Q: The target is ATP synthase subunit delta from Bacillota: MIPEVVYSKYSQAMFDIATEQQKLDEYGRELKSVRDTLRENPELRKFLAHPLVPQAAKKDTIRQVFADVLSPIVCQFLYVMVDRRREAAIAEAIEGFIDLSRAAQNIDIAKIRVVKPLSAEEEAKLVASLESMTGKKIEPLYYTDPSIIGGVVIQIGDQVIDGSLLRQLRNMKHSLLNVNVTNEVTDEK

The starting design is a 67-residue minibinder: SKMREEVLERALKLLQMAKENPEYAPYFLSLFRSDDFKKRLSKYLSSEQIDKIIEELEEIVEKYENE

This is the structural model for those sequences.
Amino acid sequence: MIPEVVYSKYSQAMFDIATEQQKLDEYGRELKSVRDTLRENPELRKFLAHPLVPQAAKKDTIRQVFADVLSPIVCQFLYVMVDRRREAAIAEAIEGFIDLSRAAQNIDIAKIRVVKPLSAEEEAKLVASLESMTGKKIEPLYYTDPSIIGGVVIQIGDQVIDGSLLRQLRNMKHSLLNVNVTNEVTDEK
Amino acid sequence: SKMREEVLERALKLLQMAKENPEYAPYFLSLFRSDDFKKRLSKYLSSEQIDKIIEELEEIVEKYENE
Repeated sequence: MIPEVVYSKYSQAMFDIATEQQKLDEYGRELKSVRDTLRENPELRKFLAHPLVPQAAKKDTIRQVFADVLSPIVCQFLYVMVDRRREAAIAEAIEGFIDLSRAAQNIDIAKIRVVKPLSAEEEAKLVASLESMTGKKIEPLYYTDPSIIGGVVIQIGDQVIDGSLLRQLRNMKHSLLNVNVTNEVTDEK
Repeated sequence: SKMREEVLERALKLLQMAKENPEYAPYFLSLFRSDDFKKRLSKYLSSEQIDKIIEELEEIVEKYENE
């Protein structure tokens, strides 16, 4: 585990730049792409962290692997970490950036469990409804879970919205909560 | 297109780095075999181009590990 003091100033610096340029979303997507590539390629992580690989080779590899997905300033951010011998902390620095970006944008994560995958249109309607209900931007994380009853379960922080409970309440008393949107998303044609 | 040519040039540069430094080849081979990187390359490169690079990396690895 890499100590926060090692990577936090890189996270903050990149965040400050992205904020000043009003590109938190753009640079966040690019940095997530780097994180995901490193996550899927443990051997690439080992190469970049390897003490016998020259810094020039590490930077050249970063350029060749990522240049099609990165803005120049995000690329330079990675090069600076290599120059300062912090390349082993790149993934952690990216996570730190993402945390700062979520806090600044007032974004909540919604964990959405479904019995079967939603269409893109159903997803958009669901997210819009959750944003209206919470007053926040919602980042959805979808999971397929055939064991759930009622077709959908949504968790935002410590709140849980269960489709089966909503259906039962609807049968007895019509729209007990303002979650008709969830049923409309699953029933929409 | 310009992006296709640039992506091919970068992939060939990685291969060239492995030819000059055979100890890099196992790392690059793992990268080119990964689903994520192959999917990204396939937007611009044919499966034949990607397979050729993988084959050349496999040859470097075999030679390096036997030497």

Where do they meet?

A: The site is mostly helical. The target's Phe47, Ala57, Thr61 and Val65 offer packing surfaces, alongside polar Asn41 and Gln64 and acidic Glu40, Glu43, Asp60 and Asp68. All structures and binding outcomes here are computed predictions, not measurements.

Q: What does R10Y do to the starting design, our first parent?

A: Predicted affinity is far lower. Arg10, in the binder's first helix, lies against the target's Gln64 and Ala67. A rigid ring may fit there less well, but the mutant has no reliable placement to confirm this.

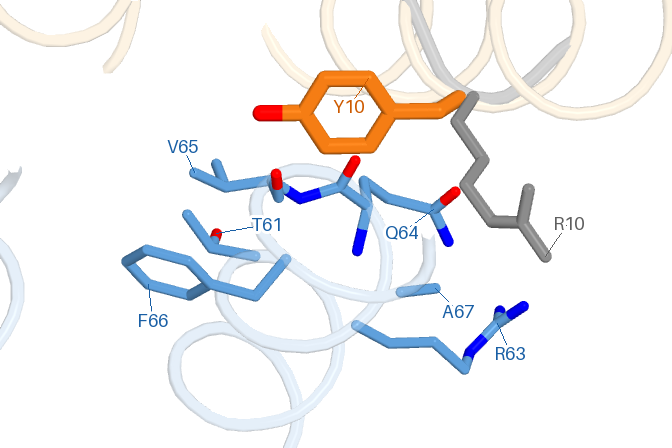
R10Y is overlaid on the parent's pose near target Gln64 and Ala67, with the old side chain gray, the new one orange and target residues blue. Dashes in these pictures mark polar contacts in a single prediction; the text follows the consensus of the predictions, so the two can differ.

Q: And F28V with R40Q?

A: The pair is predicted to be very damaging. Phe28 in the binder's second helix rests on target Phe47 and Thr61. Arg40 in its third hydrogen-bonds to the target's Thr37 and Val65 backbone and forms a salt bridge with Asp68. The mutant's pose is uncertain, and losing either the ring or the charge could be responsible.

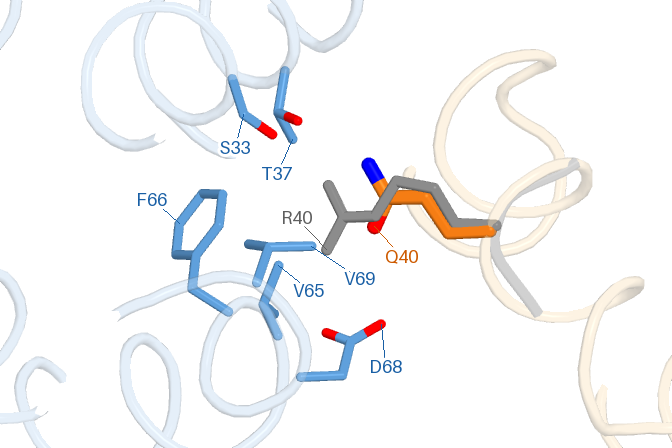
R40Q is overlaid on the parent's pose near target Thr37, Val65 and Asp68.

Q: What about R40E alone?

A: It is predicted to bind much worse. No dependable pose emerges, but glutamate would put a negative charge near target Asp68, plausibly turning attraction into repulsion.

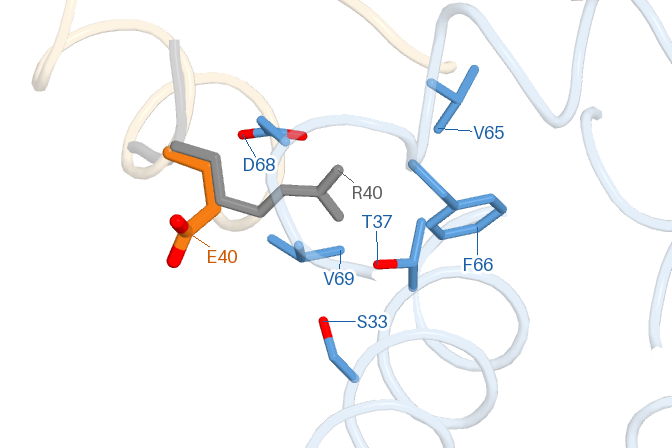
R40E is superimposed on the parent's pose beside target Thr37 and Asp68.

Q: How does L14Q fare?

A: It is far inferior by the score. The binder's first-helix Leu14 nestles against target Thr61 and Gln64. A polar amide probably suits that packing poorly, though the mutant cannot be placed confidently.

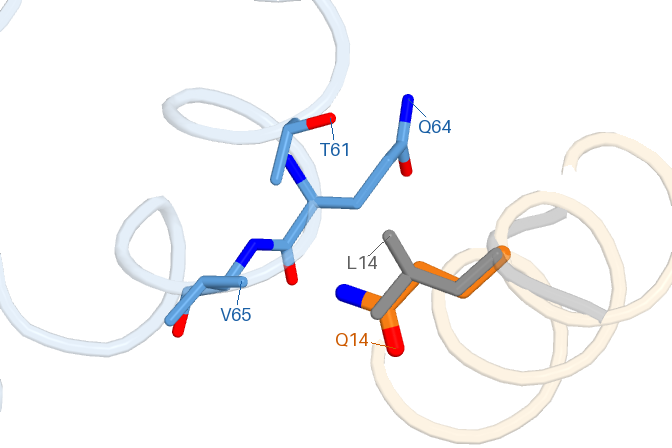
L14Q is laid onto the parent's pose by target Thr61, Gln64 and Val65.

Q: And D36S, in the third helix?

A: Predicted affinity is much higher, and this mutant becomes the parent. The binder's Asp36 hydrogen-bonds to target Thr37, whereas serine bonds to Glu40. Removing a negative charge near that acidic residue likely relieves repulsion.

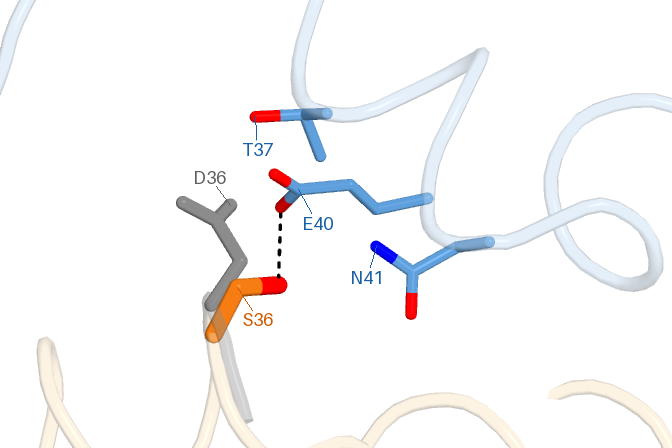
D36S is shown with target Thr37, Glu40 and Asn41.

Q: What happens with Y27I and F28I together?

A: The mutant is predicted to bind far worse, and its placement is unresolved. In the parent, Tyr27 lies against target Glu43, Lys46 and Phe47, and Phe28 also meets Phe47. Branched isoleucines probably cannot reproduce those broad aromatic surfaces, though the two effects are not separated.

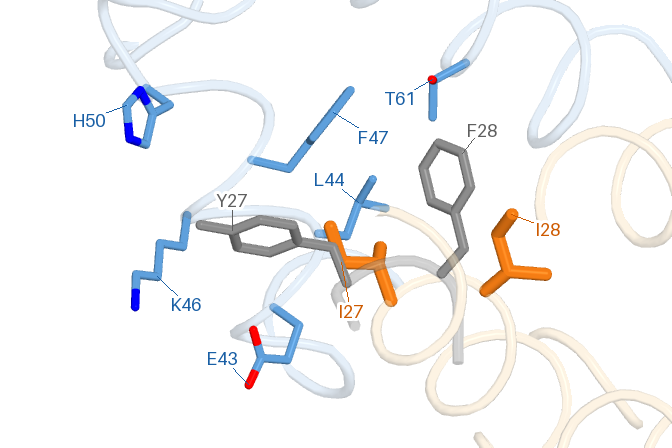
Y27I and F28I appear with target Glu43, Lys46, Phe47 and Thr61.

Q: What about F28V with S34K?

A: By the score, it is greatly inferior. Besides shrinking Phe28, it removes the binder's loop serine that hydrogen-bonds to target Asn41. There is no trustworthy pose, and either replacement could be at fault.

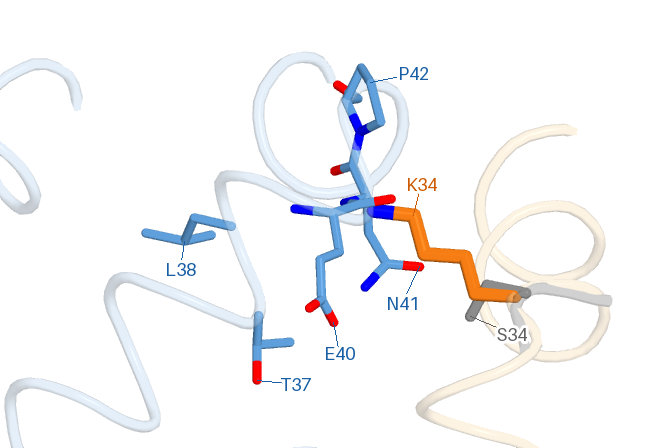
S34K is overlaid on the parent's pose near target Glu40 and Asn41.

Q: And K13R, M17L and R40Y?

A: Together they are predicted to be severely damaging. In the binder's first helix, Arg13 keeps lysine's contact with target Gln64 and adds a salt bridge to Asp60. Leu17, however, only grazes target Asp60 and Thr61, where methionine rests on Ala57 and Asp60. Tyr40 trades arginine's hydrogen bond to the target's Val65 backbone for one to Asp68. Looser packing or the lost charge may outweigh the new bridge.

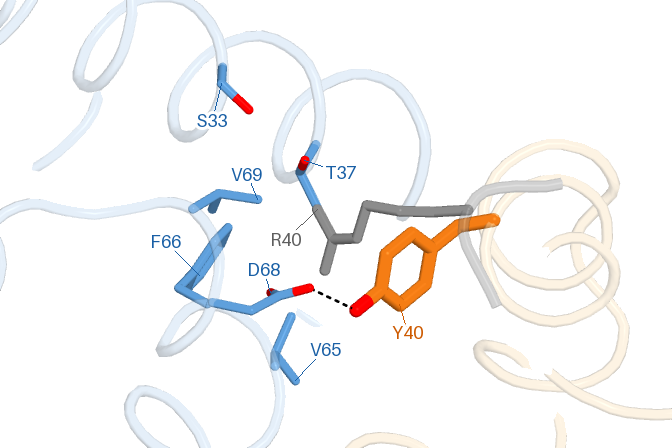
R40Y is shown with target Val65, Asp68 and Val69.

Q: How about L14K, M17L and S36K?

A: Predicted affinity is much lower, with no credible pose. The parent's Leu14 touches target Thr61, Gln64 and Val65, so lysine might bury a charge there. Losing the Met17 packing or the Ser36 hydrogen bond could also contribute.

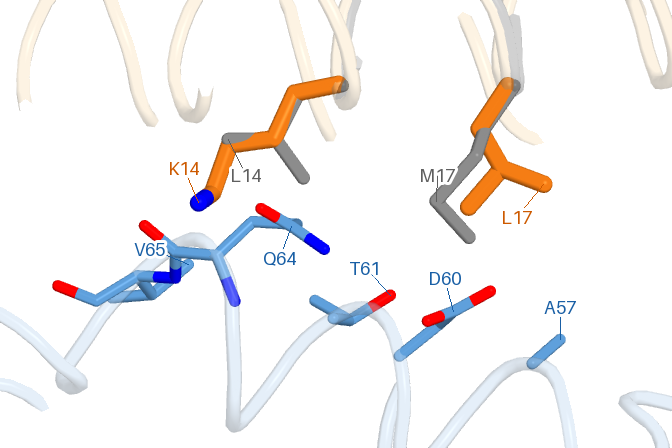
L14K and M17L are laid onto the parent's pose near target Ala57, Thr61 and Gln64.

Q: What do E6R and S36R do?

A: They are predicted to be advantageous, and both pass into the new parent. In the binder's first helix, Glu6 has no lasting contact, while Arg6 forms a salt bridge with target Asp68, as Arg10 now does too. Arg36 replaces serine's hydrogen bond with a salt bridge and a backbone hydrogen bond to target Glu40, and also touches the target's Asp36 and Thr37. Both replacements plausibly complement the acidic surface.

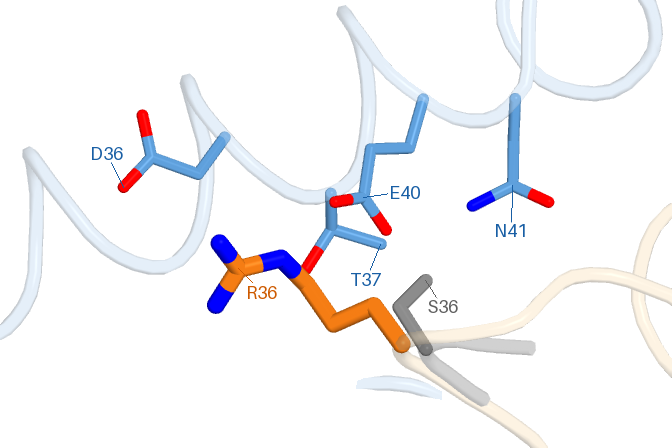
S36R is shown with target Asp36, Thr37 and Glu40.

Q: And R10L, D35K and K39R?

A: This mutant is predicted to bind much worse and cannot be positioned reliably. Leucine cannot keep Arg10's hydrogen bond to target Gln64 or its bridge to Asp68. In the binder's third helix, Asp35 only brushes target Glu40 and Lys39 has no steady partner, so R10L is the likeliest cause, though it is not isolated.

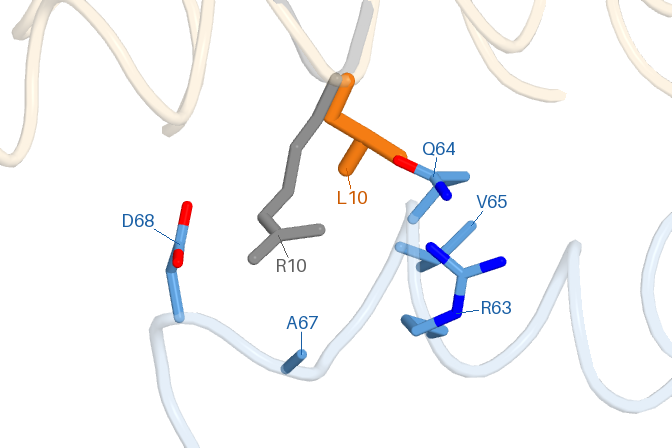
R10L is overlaid on the parent's pose near target Gln64 and Asp68.

Q: What about E9K with R36S?

A: The pair is predicted to be tolerated, with essentially no change, so the parent stays. Position 9, in the binder's first helix, makes no steady contact either way. Ser36 gives up arginine's packing and salt bridge but still hydrogen-bonds to target Glu40. This suggests that Arg6 supplies much of the earlier gain, unless Lys9 is masking a loss.

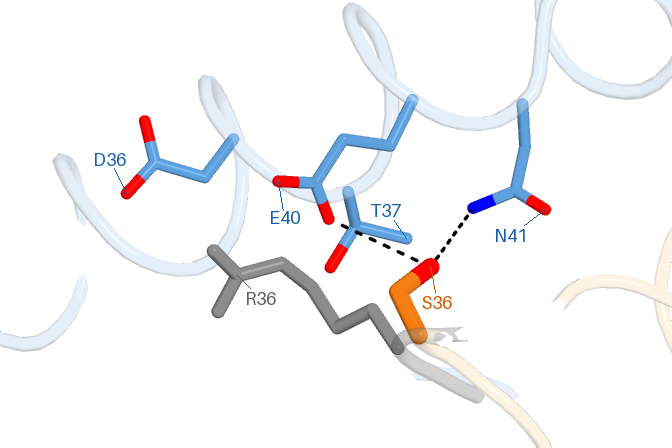
R36S appears beside target Thr37 and Glu40.

Q: How do R10L, F28V and R40A fare?

A: The mutant is far inferior by the score, with no convincing pose. It removes side chains that bridge to target Asp68, cover Phe47 and bond to the Val65 backbone. All three binder helices are affected, and their shares of the loss are unknown.

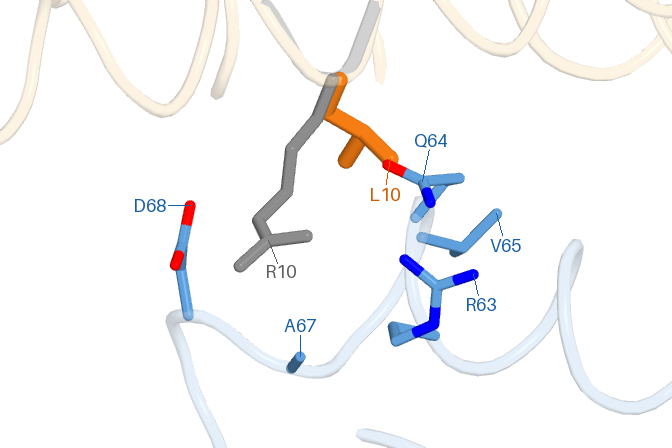
R10L is superimposed on the parent's pose by target Gln64, Ala67 and Asp68.

Q: And E9K, K13R and R36S?

A: This mutant is superior by the score and becomes the parent. Lys9 again has no steady contact, Ser36 bonds to target Glu40, and the binder's Arg40 loses its packing against target Val69. Only K13R distinguishes this from the neutral E9K and R36S pair, so it earns the credit in this setting. Arginine's longer reach probably allows the new salt bridge to target Asp60 while preserving contact with Gln64.

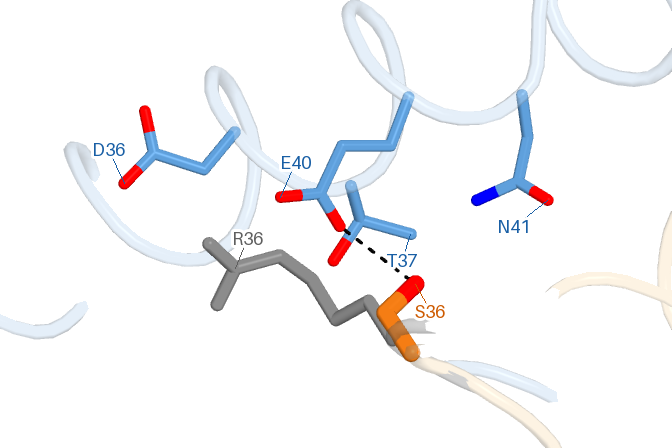
R36S is shown among target Asp36, Thr37, Glu40 and Asn41.

Q: What about M17R, S30N and D35K?

A: Predicted affinity is lower. Arg17 exchanges methionine's packing on target Ala57 and Asp60 for a salt bridge to Asp60, while the binder's Arg13 loses its own bridge. The arginines may compete for one partner. In the binder's second helix, Asn30 touches target Glu43 just as serine does, and position 35 has no steady contact before or after.

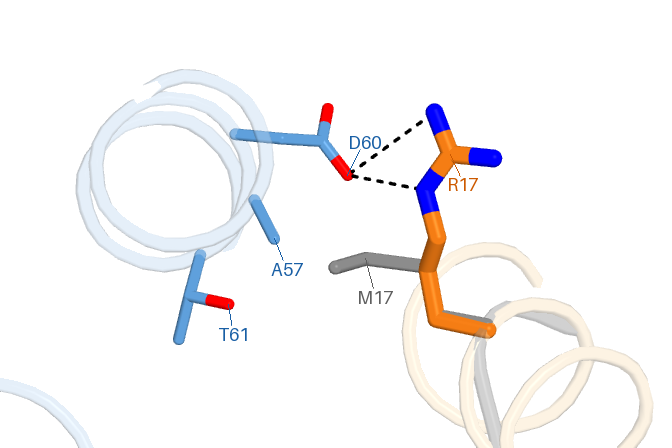
M17R is shown with target Ala57, Asp60 and Thr61.

Q: And R10Y with Y24V?

A: They are predicted to be highly damaging, and the binder shifts. Tyr10 loses arginine's bridge to target Asp68 and lies against Asp60, Thr61 and Gln64, hydrogen-bonding to Thr61. In the second helix, Val24 touches target Leu52, where tyrosine covers Phe47 and Ala57. New contacts form elsewhere, but the binder's Met3 and Arg6 leave target Asp68, suggesting a poorer overall fit.

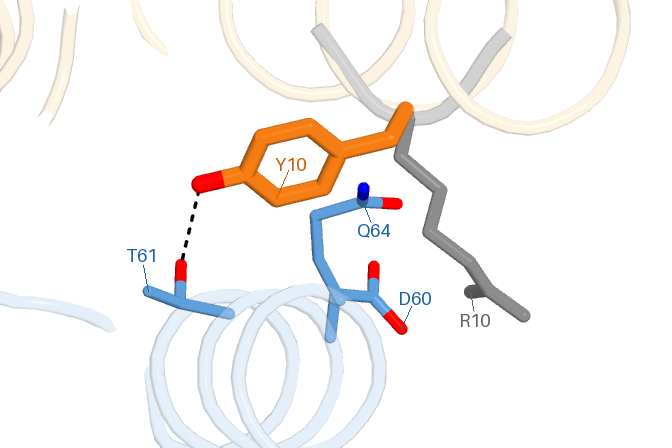
R10Y is shown near target Asp60, Thr61 and Gln64, with the parent laid onto the new pose.

Q: Which design is best overall?

A: The one carrying E6R, E9K, K13R and D36S, which has a confidently modelled interface and is predicted to bind far better than the start: SKMRERVLKRALRLLQMAKENPEYAPYFLSLFRSDSFKKRLSKYLSSEQIDKIIEELEEIVEKYENE

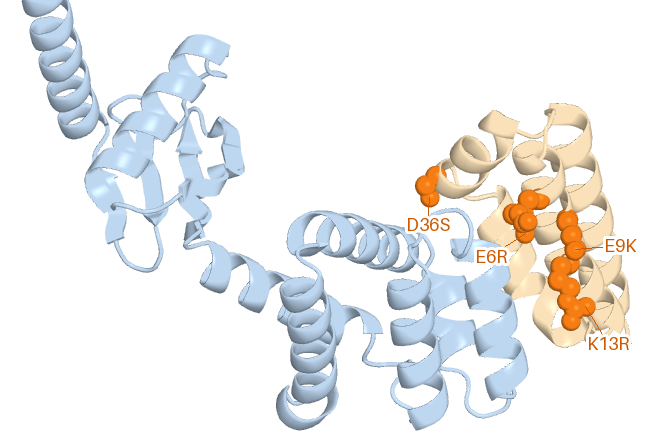
The final complex shows the target in pale blue and the binder in pale orange, with side chains that differ from the start as orange spheres.

Q: So what does this target want from a binder?

A: The predictions favor aromatic and nonpolar packing flanked by well-placed positive charges. The binder's Tyr24, Tyr27 and Phe28 gather around target Phe47, while its Leu14 and Met17 cover the helix bearing Ala57 and Thr61. Of these five, only Leu14 is replaced alone, so the case for the others is less direct.

Arginine is favored at binder positions 6 and 10 near target Asp68, at 13 near Asp60, and at 40 by the Val65 backbone. Binder position 36 accepts serine or arginine facing target Glu40, and Ser34 supplies a hydrogen bond to target Asn41.

The predictions disfavor acidic side chains at binder positions 36 and 40, polar ones at 14, smaller substitutes for the aromatic rings, and the loss of Arg10. Extra positive charge is no general remedy, and at position 17 it may sacrifice packing only to compete for an acid that is already paired.